# Interface changes in a minibinder against a bacterial DUF4422 domain-containing protein

A phenylalanine on a helix of the target, a bacterial DUF4422 domain-containing protein, lay amid side chains from the first helix and two strands of a 74-residue minibinder.

Target sequence: MDGWDIITTPLNDVRRIGGFSNLKQHWDADEHLRLNDLRHMYDILCERHPDYKTDADAVLNGRTAAFCNMFIMRKEIFFEYNEWLFPLLDGFAMTTDFSKMDMQTTRAVGHLSERLLNIFIAHK

Starting binder: QNLLDLIKRRYGGRYKIVSVDRGDGIDIVLRDENDKSILRFYEFDDVVLVAYFPPDDPEAKRRFEELKRLIRSR

Predicted complex (target, then binder):
Amino acid sequence: MDGWDIITTPLNDVRRIGGFSNLKQHWDADEHLRLNDLRHMYDILCERHPDYKTDADAVLNGRTAAFCNMFIMRKEIFFEYNEWLFPLLDGFAMTTDFSKMDMQTTRAVGHLSERLLNIFIAHK
Amino acid sequence: QNLLDLIKRRYGGRYKIVSVDRGDGIDIVLRDENDKSILRFYEFDDVVLVAYFPPDDPEAKRRFEELKRLIRSR
Repeated sequence: MDGWDIITTPLNDVRRIGGFSNLKQHWDADEHLRLNDLRHMYDILCERHPDYKTDADAVLNGRTAAFCNMFIMRKEIFFEYNEWLFPLLDGFAMTTDFSKMDMQTTRAVGHLSERLLNIFIAHK
Repeated sequence: QNLLDLIKRRYGGRYKIVSVDRGDGIDIVLRDENDKSILRFYEFDDVVLVAYFPPDDPEAKRRFEELKRLIRSR
């Protein structure tokens, strides 16, 4: 890919995989995930980075995402991504009970990070 | 700033960080309290390769090495 900044795995299509209309429906259908966690992160993202709202809507209402366990970034972009990502994850975590780190909250953060990566890529 | 400092700042409170200079790049591995590798960052040139380890998934390991070779070969 000429002029690349980010490389991910091939995109998955949630309609083909499971008949889901979009990524929000795909999230909601997972018995181990809570829709309120996705909504909560979306609200934090849009509050802190209003310029990402269009990209967040496009990704979450879209059919495709990189559900990737590997990706490659230019180092400069990786620093930008981390400066953007971690305050969002910290904000999500601060609005939950920090006195206990339960397994469900830990799983949600990982799954939220995956969607946030796709939104970050879409914005770039 | 260097990548290791960033990783220590973001993950150092939760994970053990192991860093190895491979000659052509820096390999940074995050491990949990049971020494299970969770996340890997491979820095070479101006690029970072990020992988979430399922430690028992040989497909993920093979794909990681394939991507590393591809990027190095240009």

That residue was target F78. Nearby, binder strand 4 formed backbone hydrogen bonds with target N69, F71 and M73. Binder helix 1 also met target F79, N82 and F86, while helix 2 covered target W4, M70 and I72.

All structures, and the effect of each change on binding, were computed rather than measured. Each mutant was built on and compared with the reference, the best design so far, initially the starting binder.

## D46W and V47W

D46W with V47W was predicted to leave binding about the same and was not kept. Loop position 46 traded its salt bridge to target R74 for packing, while strand position 47 moved from target W4 to I72, M73 and R74. These exchanges may have balanced out.

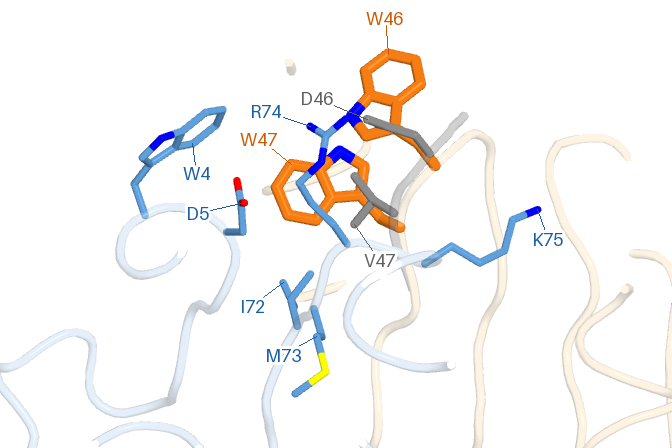
D46W and V47W are shown near target W4 and I72 to K75, with old side chains gray, new ones orange and target residues blue. The close-ups each come from a single predicted structure, whose polar contacts are dashed; the discussion ignores those that don't recur across predictions.

## N2F and F64L

The N2F, F64L mutant was less likely to bind, by the model. Binder F2 found no stable partner, and L64 in helix 2 lost the phenylalanine's contact with target M70, possibly because leucine has less reach.

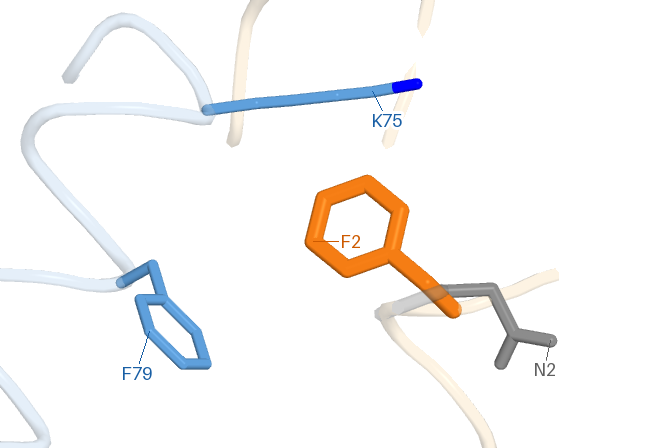
N2F is shown beside target K75 and F79.

## F41Y and R63V

Together, F41Y and R63V were predicted to destabilize the complex. Binder Y41 in strand 3 still met target F78, but V63 in helix 2 lost target M70. The binder also shifted, separating its L3 and L6 from target F78.

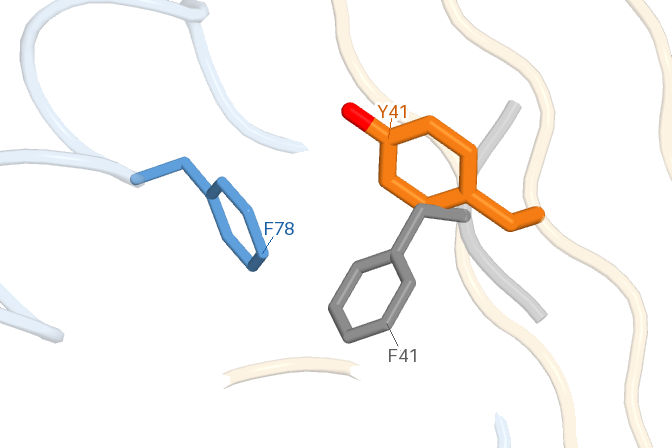
F41Y is shown with target F78.

## L6F and V47A

L6F plus V47A left predicted binding essentially unchanged, so the reference stood. The larger F6 in helix 1 extended its packing to target F86, whereas binder A47 only grazed target W4. A gain may have offset a loss.

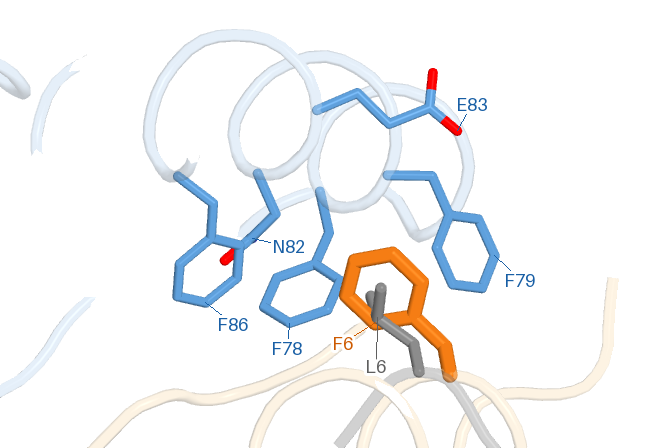
L6F appears among target F78, F79, N82 and F86.

## Q1R and F41S

With Q1R and F41S, the mutant was about as likely to bind as the reference, by the model, and was not adopted. The N-terminal R1 stayed against target F79 and added a backbone hydrogen bond with target K75. Serine 41 gave up target F78, but binder Y52 now reached that ring, perhaps compensating.

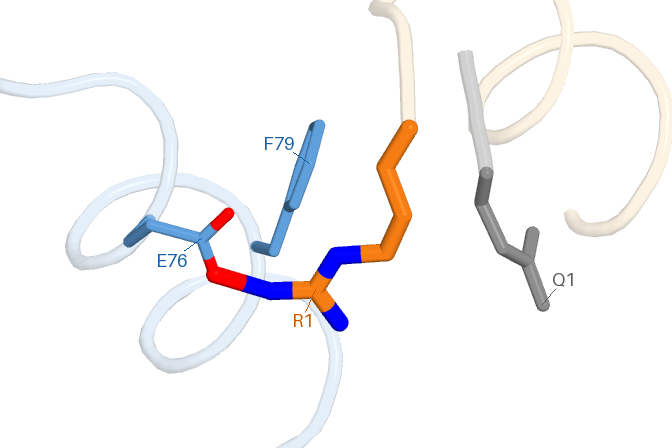
Q1R is drawn near target E76 and F79.

## L6H and Y11F

L6H and Y11F, both in helix 1, were predicted to boost binding and entered the reference. Histidine 6 left target F78, kept F79, reached E83 and hydrogen-bonded to N82, which a leucine side chain cannot do. Binder F11 remained against target F86, now joined by binder L39, and binder R10 gained a salt bridge to target D90. The pair plausibly suited this mixed polar and aromatic surface, though neither change was isolated.

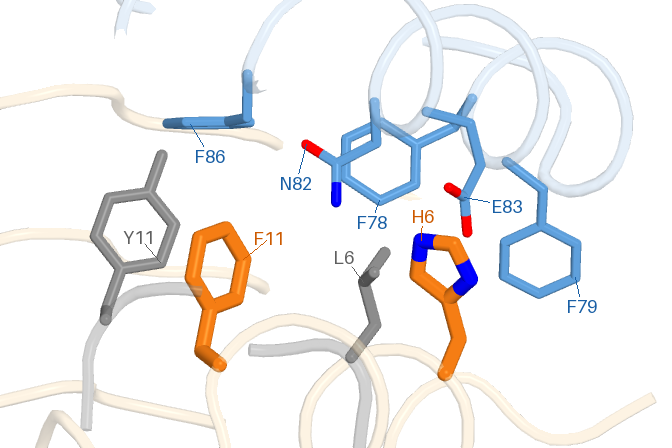
L6H and Y11F are shown with target F79, N82, E83 and F86.

## E43W and R74L

Combining E43W with R74L was predicted to diminish binding. Tryptophan 43 in strand 3 touched target K75 but could not replace the glutamate's salt bridge. At the binder's C-terminus, leucine kept contact with target W4 and removed a positive charge near the target's own R74. Any relief of repulsion was apparently outweighed.

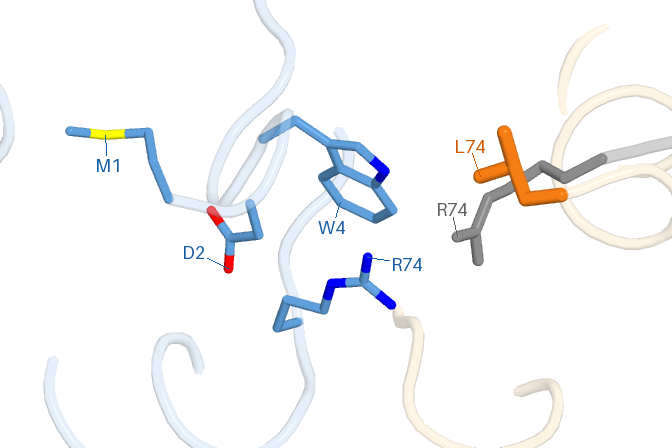
Binder R74L appears beside target M1, D2, W4 and R74.

## F11N and Y52T

F11N and Y52T made the design less likely to bind, by the model. Binder N11 lost target F86. Threonine 52 in strand 4 kept backbone pairing with target N69 but lost the tyrosine's packing against target F71, Y81, L85 and F86 and its hydrogen bond to N82. Both replacements were probably too small and polar for this patch.

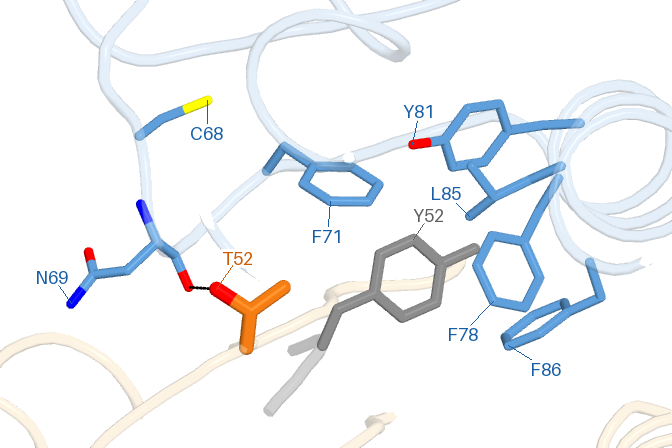
Y52T is shown with target N69, F71, Y81, L85 and F86.

## D46G and L67I

The changes D46G and L67I were predicted to destabilize the complex. Glycine kept the backbone bond to target K75 but lost the salt bridge to target R74 and, unlike the earlier tryptophan, offered no packing in return. In helix 2, position 67 switched from target M70 to I72. Either change could have been responsible.

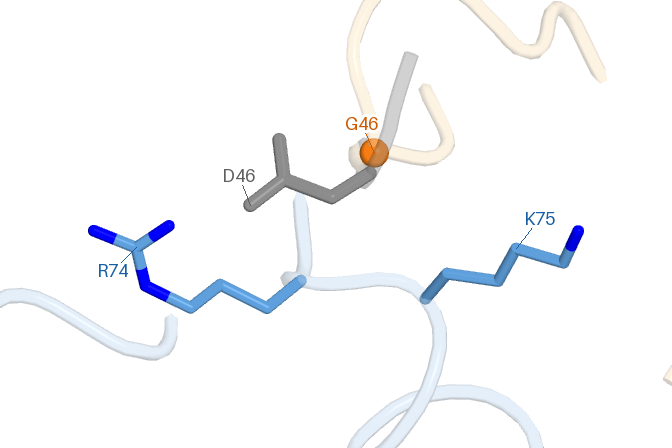
D46G is drawn beside target R74 and K75.

## L49V and Y52M

L49V with Y52M was predicted to stabilize the complex, and both strand 4 changes were carried forward. Position 49 only brushed the target before and after. Methionine 52 retained target N69, F71, L85 and F86 but lost Y81 and the hydrogen bond to N82. A flexible nonpolar chain may have fitted better, although the contacts alone did not explain the gain.

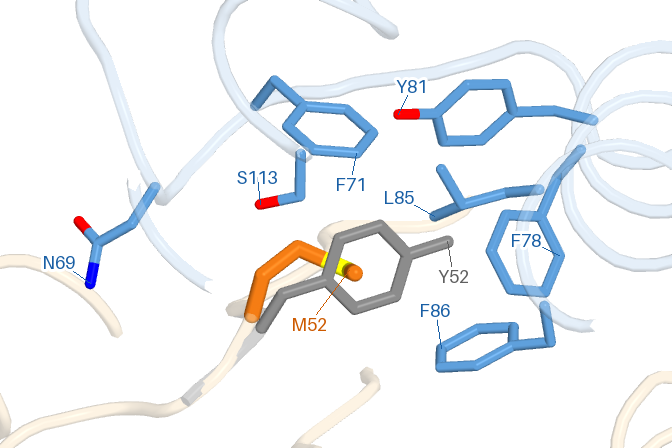
Y52M appears among target N69, F71, Y81, L85 and F86.

## Y15A and V47T

The mutant carrying Y15A and V47T was more likely to bind, by the model, and became the reference. Loop position 15 lost its hydrogen bonds to the backbone of target T96 and F98, and T47 no longer rested on target W4. However, binder F11 and R14 gained target F98, and binder M52 reached target Y81. Removing the bulky tyrosine may have let its neighbours approach.

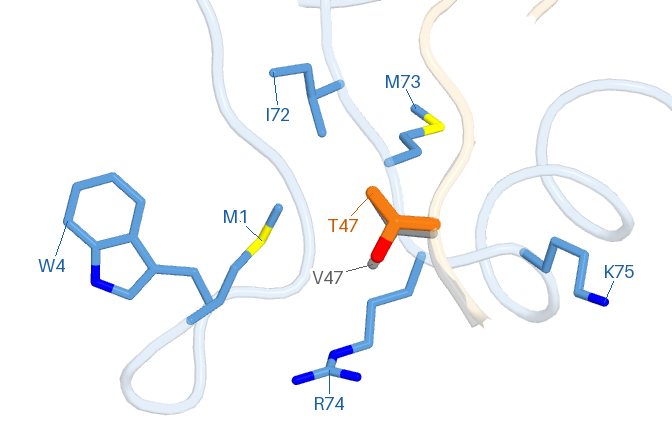
V47T is shown near target W4 and I72 to K75.

## L39M and F41Y

L39M and F41Y in strand 3 were predicted to diminish binding sharply. Methionine 39 added target F78 to its F86 contact, and Y41 stayed on F78, yet binder Q1 lost target K75 and F79, and binder L3 lost F78. Similar losses accompanied the earlier F41Y, suggesting that the added hydroxyl disturbed the binder's N-terminal end.

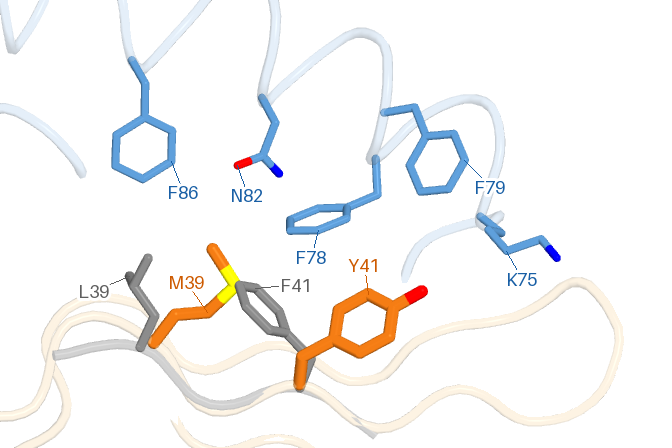
L39M and F41Y are drawn with target F78, F79, N82 and F86.

## N2M and V50D

With N2M and V50D, the design was far less likely to bind, by the model. The binder could not be placed reliably, so its new contacts were unknown. Binder N2 had been peripheral, whereas V50 in strand 4 had sat against target F71 and F78, where burying a charge would probably be costly.

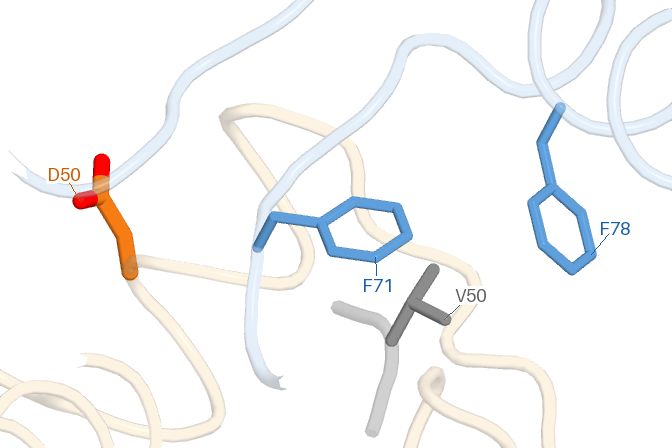
V50D is overlaid on the reference pose beside target F71 and F78.

## F11Y and F64E

F11Y plus F64E was predicted to destabilize the complex greatly. The restored tyrosine kept target F86 but lost F98, and binder I38 and L39 lost target F98 and F86, respectively. Glutamate 64 still touched target M70, although a carboxylate is likely a poor partner for that nonpolar side chain.

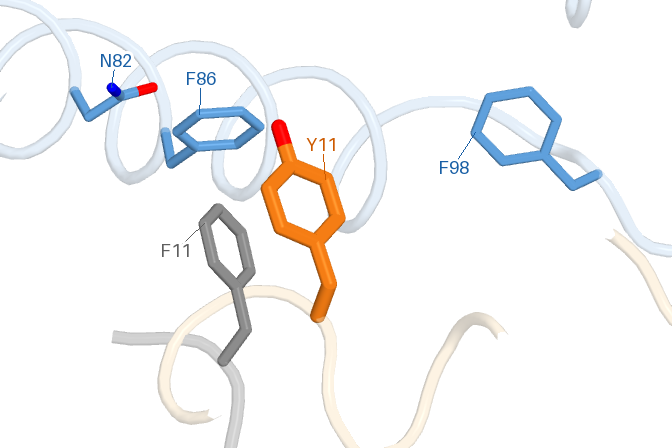
F11Y appears with target N82, F86 and F98.

## I38Y and P54L

I38Y and P54L were together predicted to diminish binding. Position 38 in strand 3 stayed on target F98, and loop residue L54 settled against target N69 and M70, which proline had only skimmed. Meanwhile binder F11 lost target F98 and binder M52 lost target F71, so the added bulk may have displaced more useful packing.

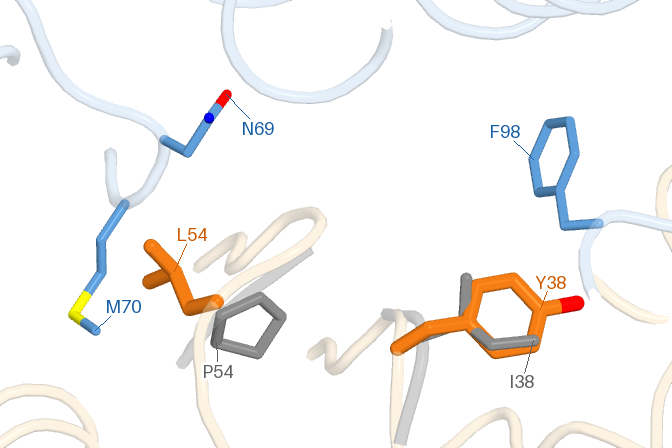
I38Y and P54L are shown with target N69, M70 and F98.

## N2Q and V50L

The N2Q, V50L mutant was much less likely to bind, by the model. Binder Q2 gained target F79. Leucine 50 kept its backbone bond to target F71 but lost side-chain contact with F71 and F78, and binder H6 lost its hydrogen bond to target N82. Shape, as well as nonpolarity, appeared to matter at position 50.

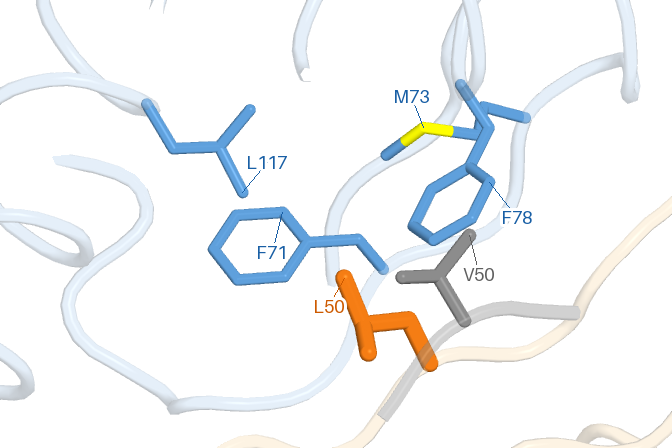
V50L is drawn among target F71, M73, F78 and L117.

## L3A and L67V

L3A with L67V was predicted to destabilize the complex. Alanine 3 in helix 1 still touched target F78, while V67 kept target I72 but lost M70. Isoleucine had also lost that contact, hinting that β-branched side chains suited position 67 poorly.

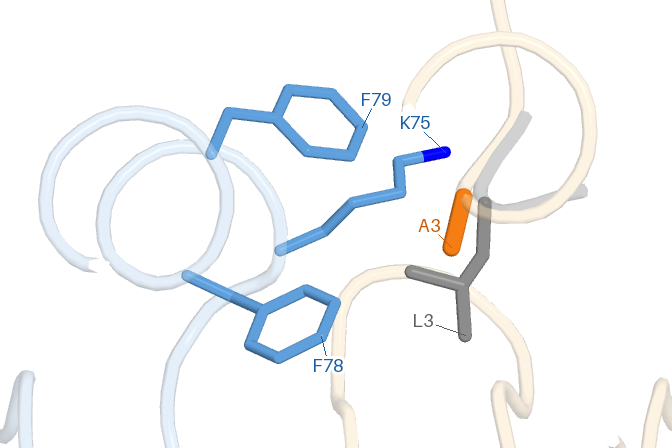
L3A is shown beside target K75, F78 and F79.

## N2W and M52V

N2W and M52V were predicted to diminish binding substantially. Binder W2 lay against target K75 and F79, which asparagine had scarcely reached. Valine 52 retained target N69 and F71 but lost Y81, L85 and F86. Like threonine, it was probably too short to span the patch.

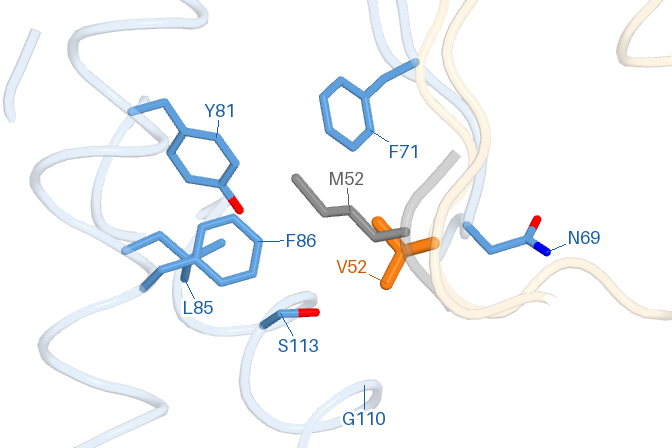
M52V appears among target N69, F71, Y81, L85 and F86.

## The final design and what the target wants

The best design carried L6H, Y11F, Y15A, V47T, L49V and Y52M. By the model, it was far more likely to bind than the starting binder, and its interface was predicted with confidence.

Final binder: QNLLDHIKRRFGGRAKIVSVDRGDGIDIVLRDENDKSILRFYEFDDTVVVAMFPPDDPEAKRRFEELKRLIRSR

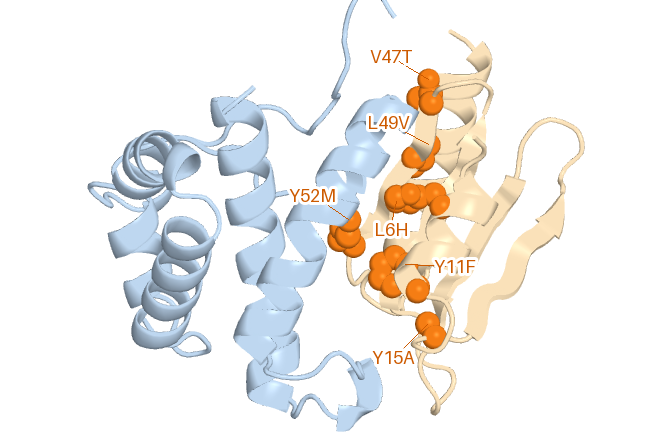
The whole final complex is shown with the target pale blue, the binder pale orange and side chains that differ from the start as orange spheres.

Because changes came in pairs, preferences at single positions remain inferences. The predictions favored a strand paired through binder positions 48, 50 and 52 with target M73, F71 and N69. They favored valine at 50, against target F71 and F78, and a long nonpolar side chain at 52, reaching target Y81, L85 and F86.

In helix 1, they favored histidine at 6, hydrogen-bonded to target N82, with phenylalanine at 11 against target F86 and F98. Binder F64 and L67 covered target M70. Salt bridges joined binder E43 and D46 to target K75 and R74, and binder R10 and R14 to target D90. Position 47 tolerated varied side chains.

The predictions disfavored mutants with aspartate or leucine at 50, short side chains at 52, polar groups at 11, tyrosine at 41, tryptophan at 43, glycine at 46, leucine or glutamate at 64, or β-branching at 67. Every mutant that replaced binder N2 also fared worse, although each carried another change at the interface.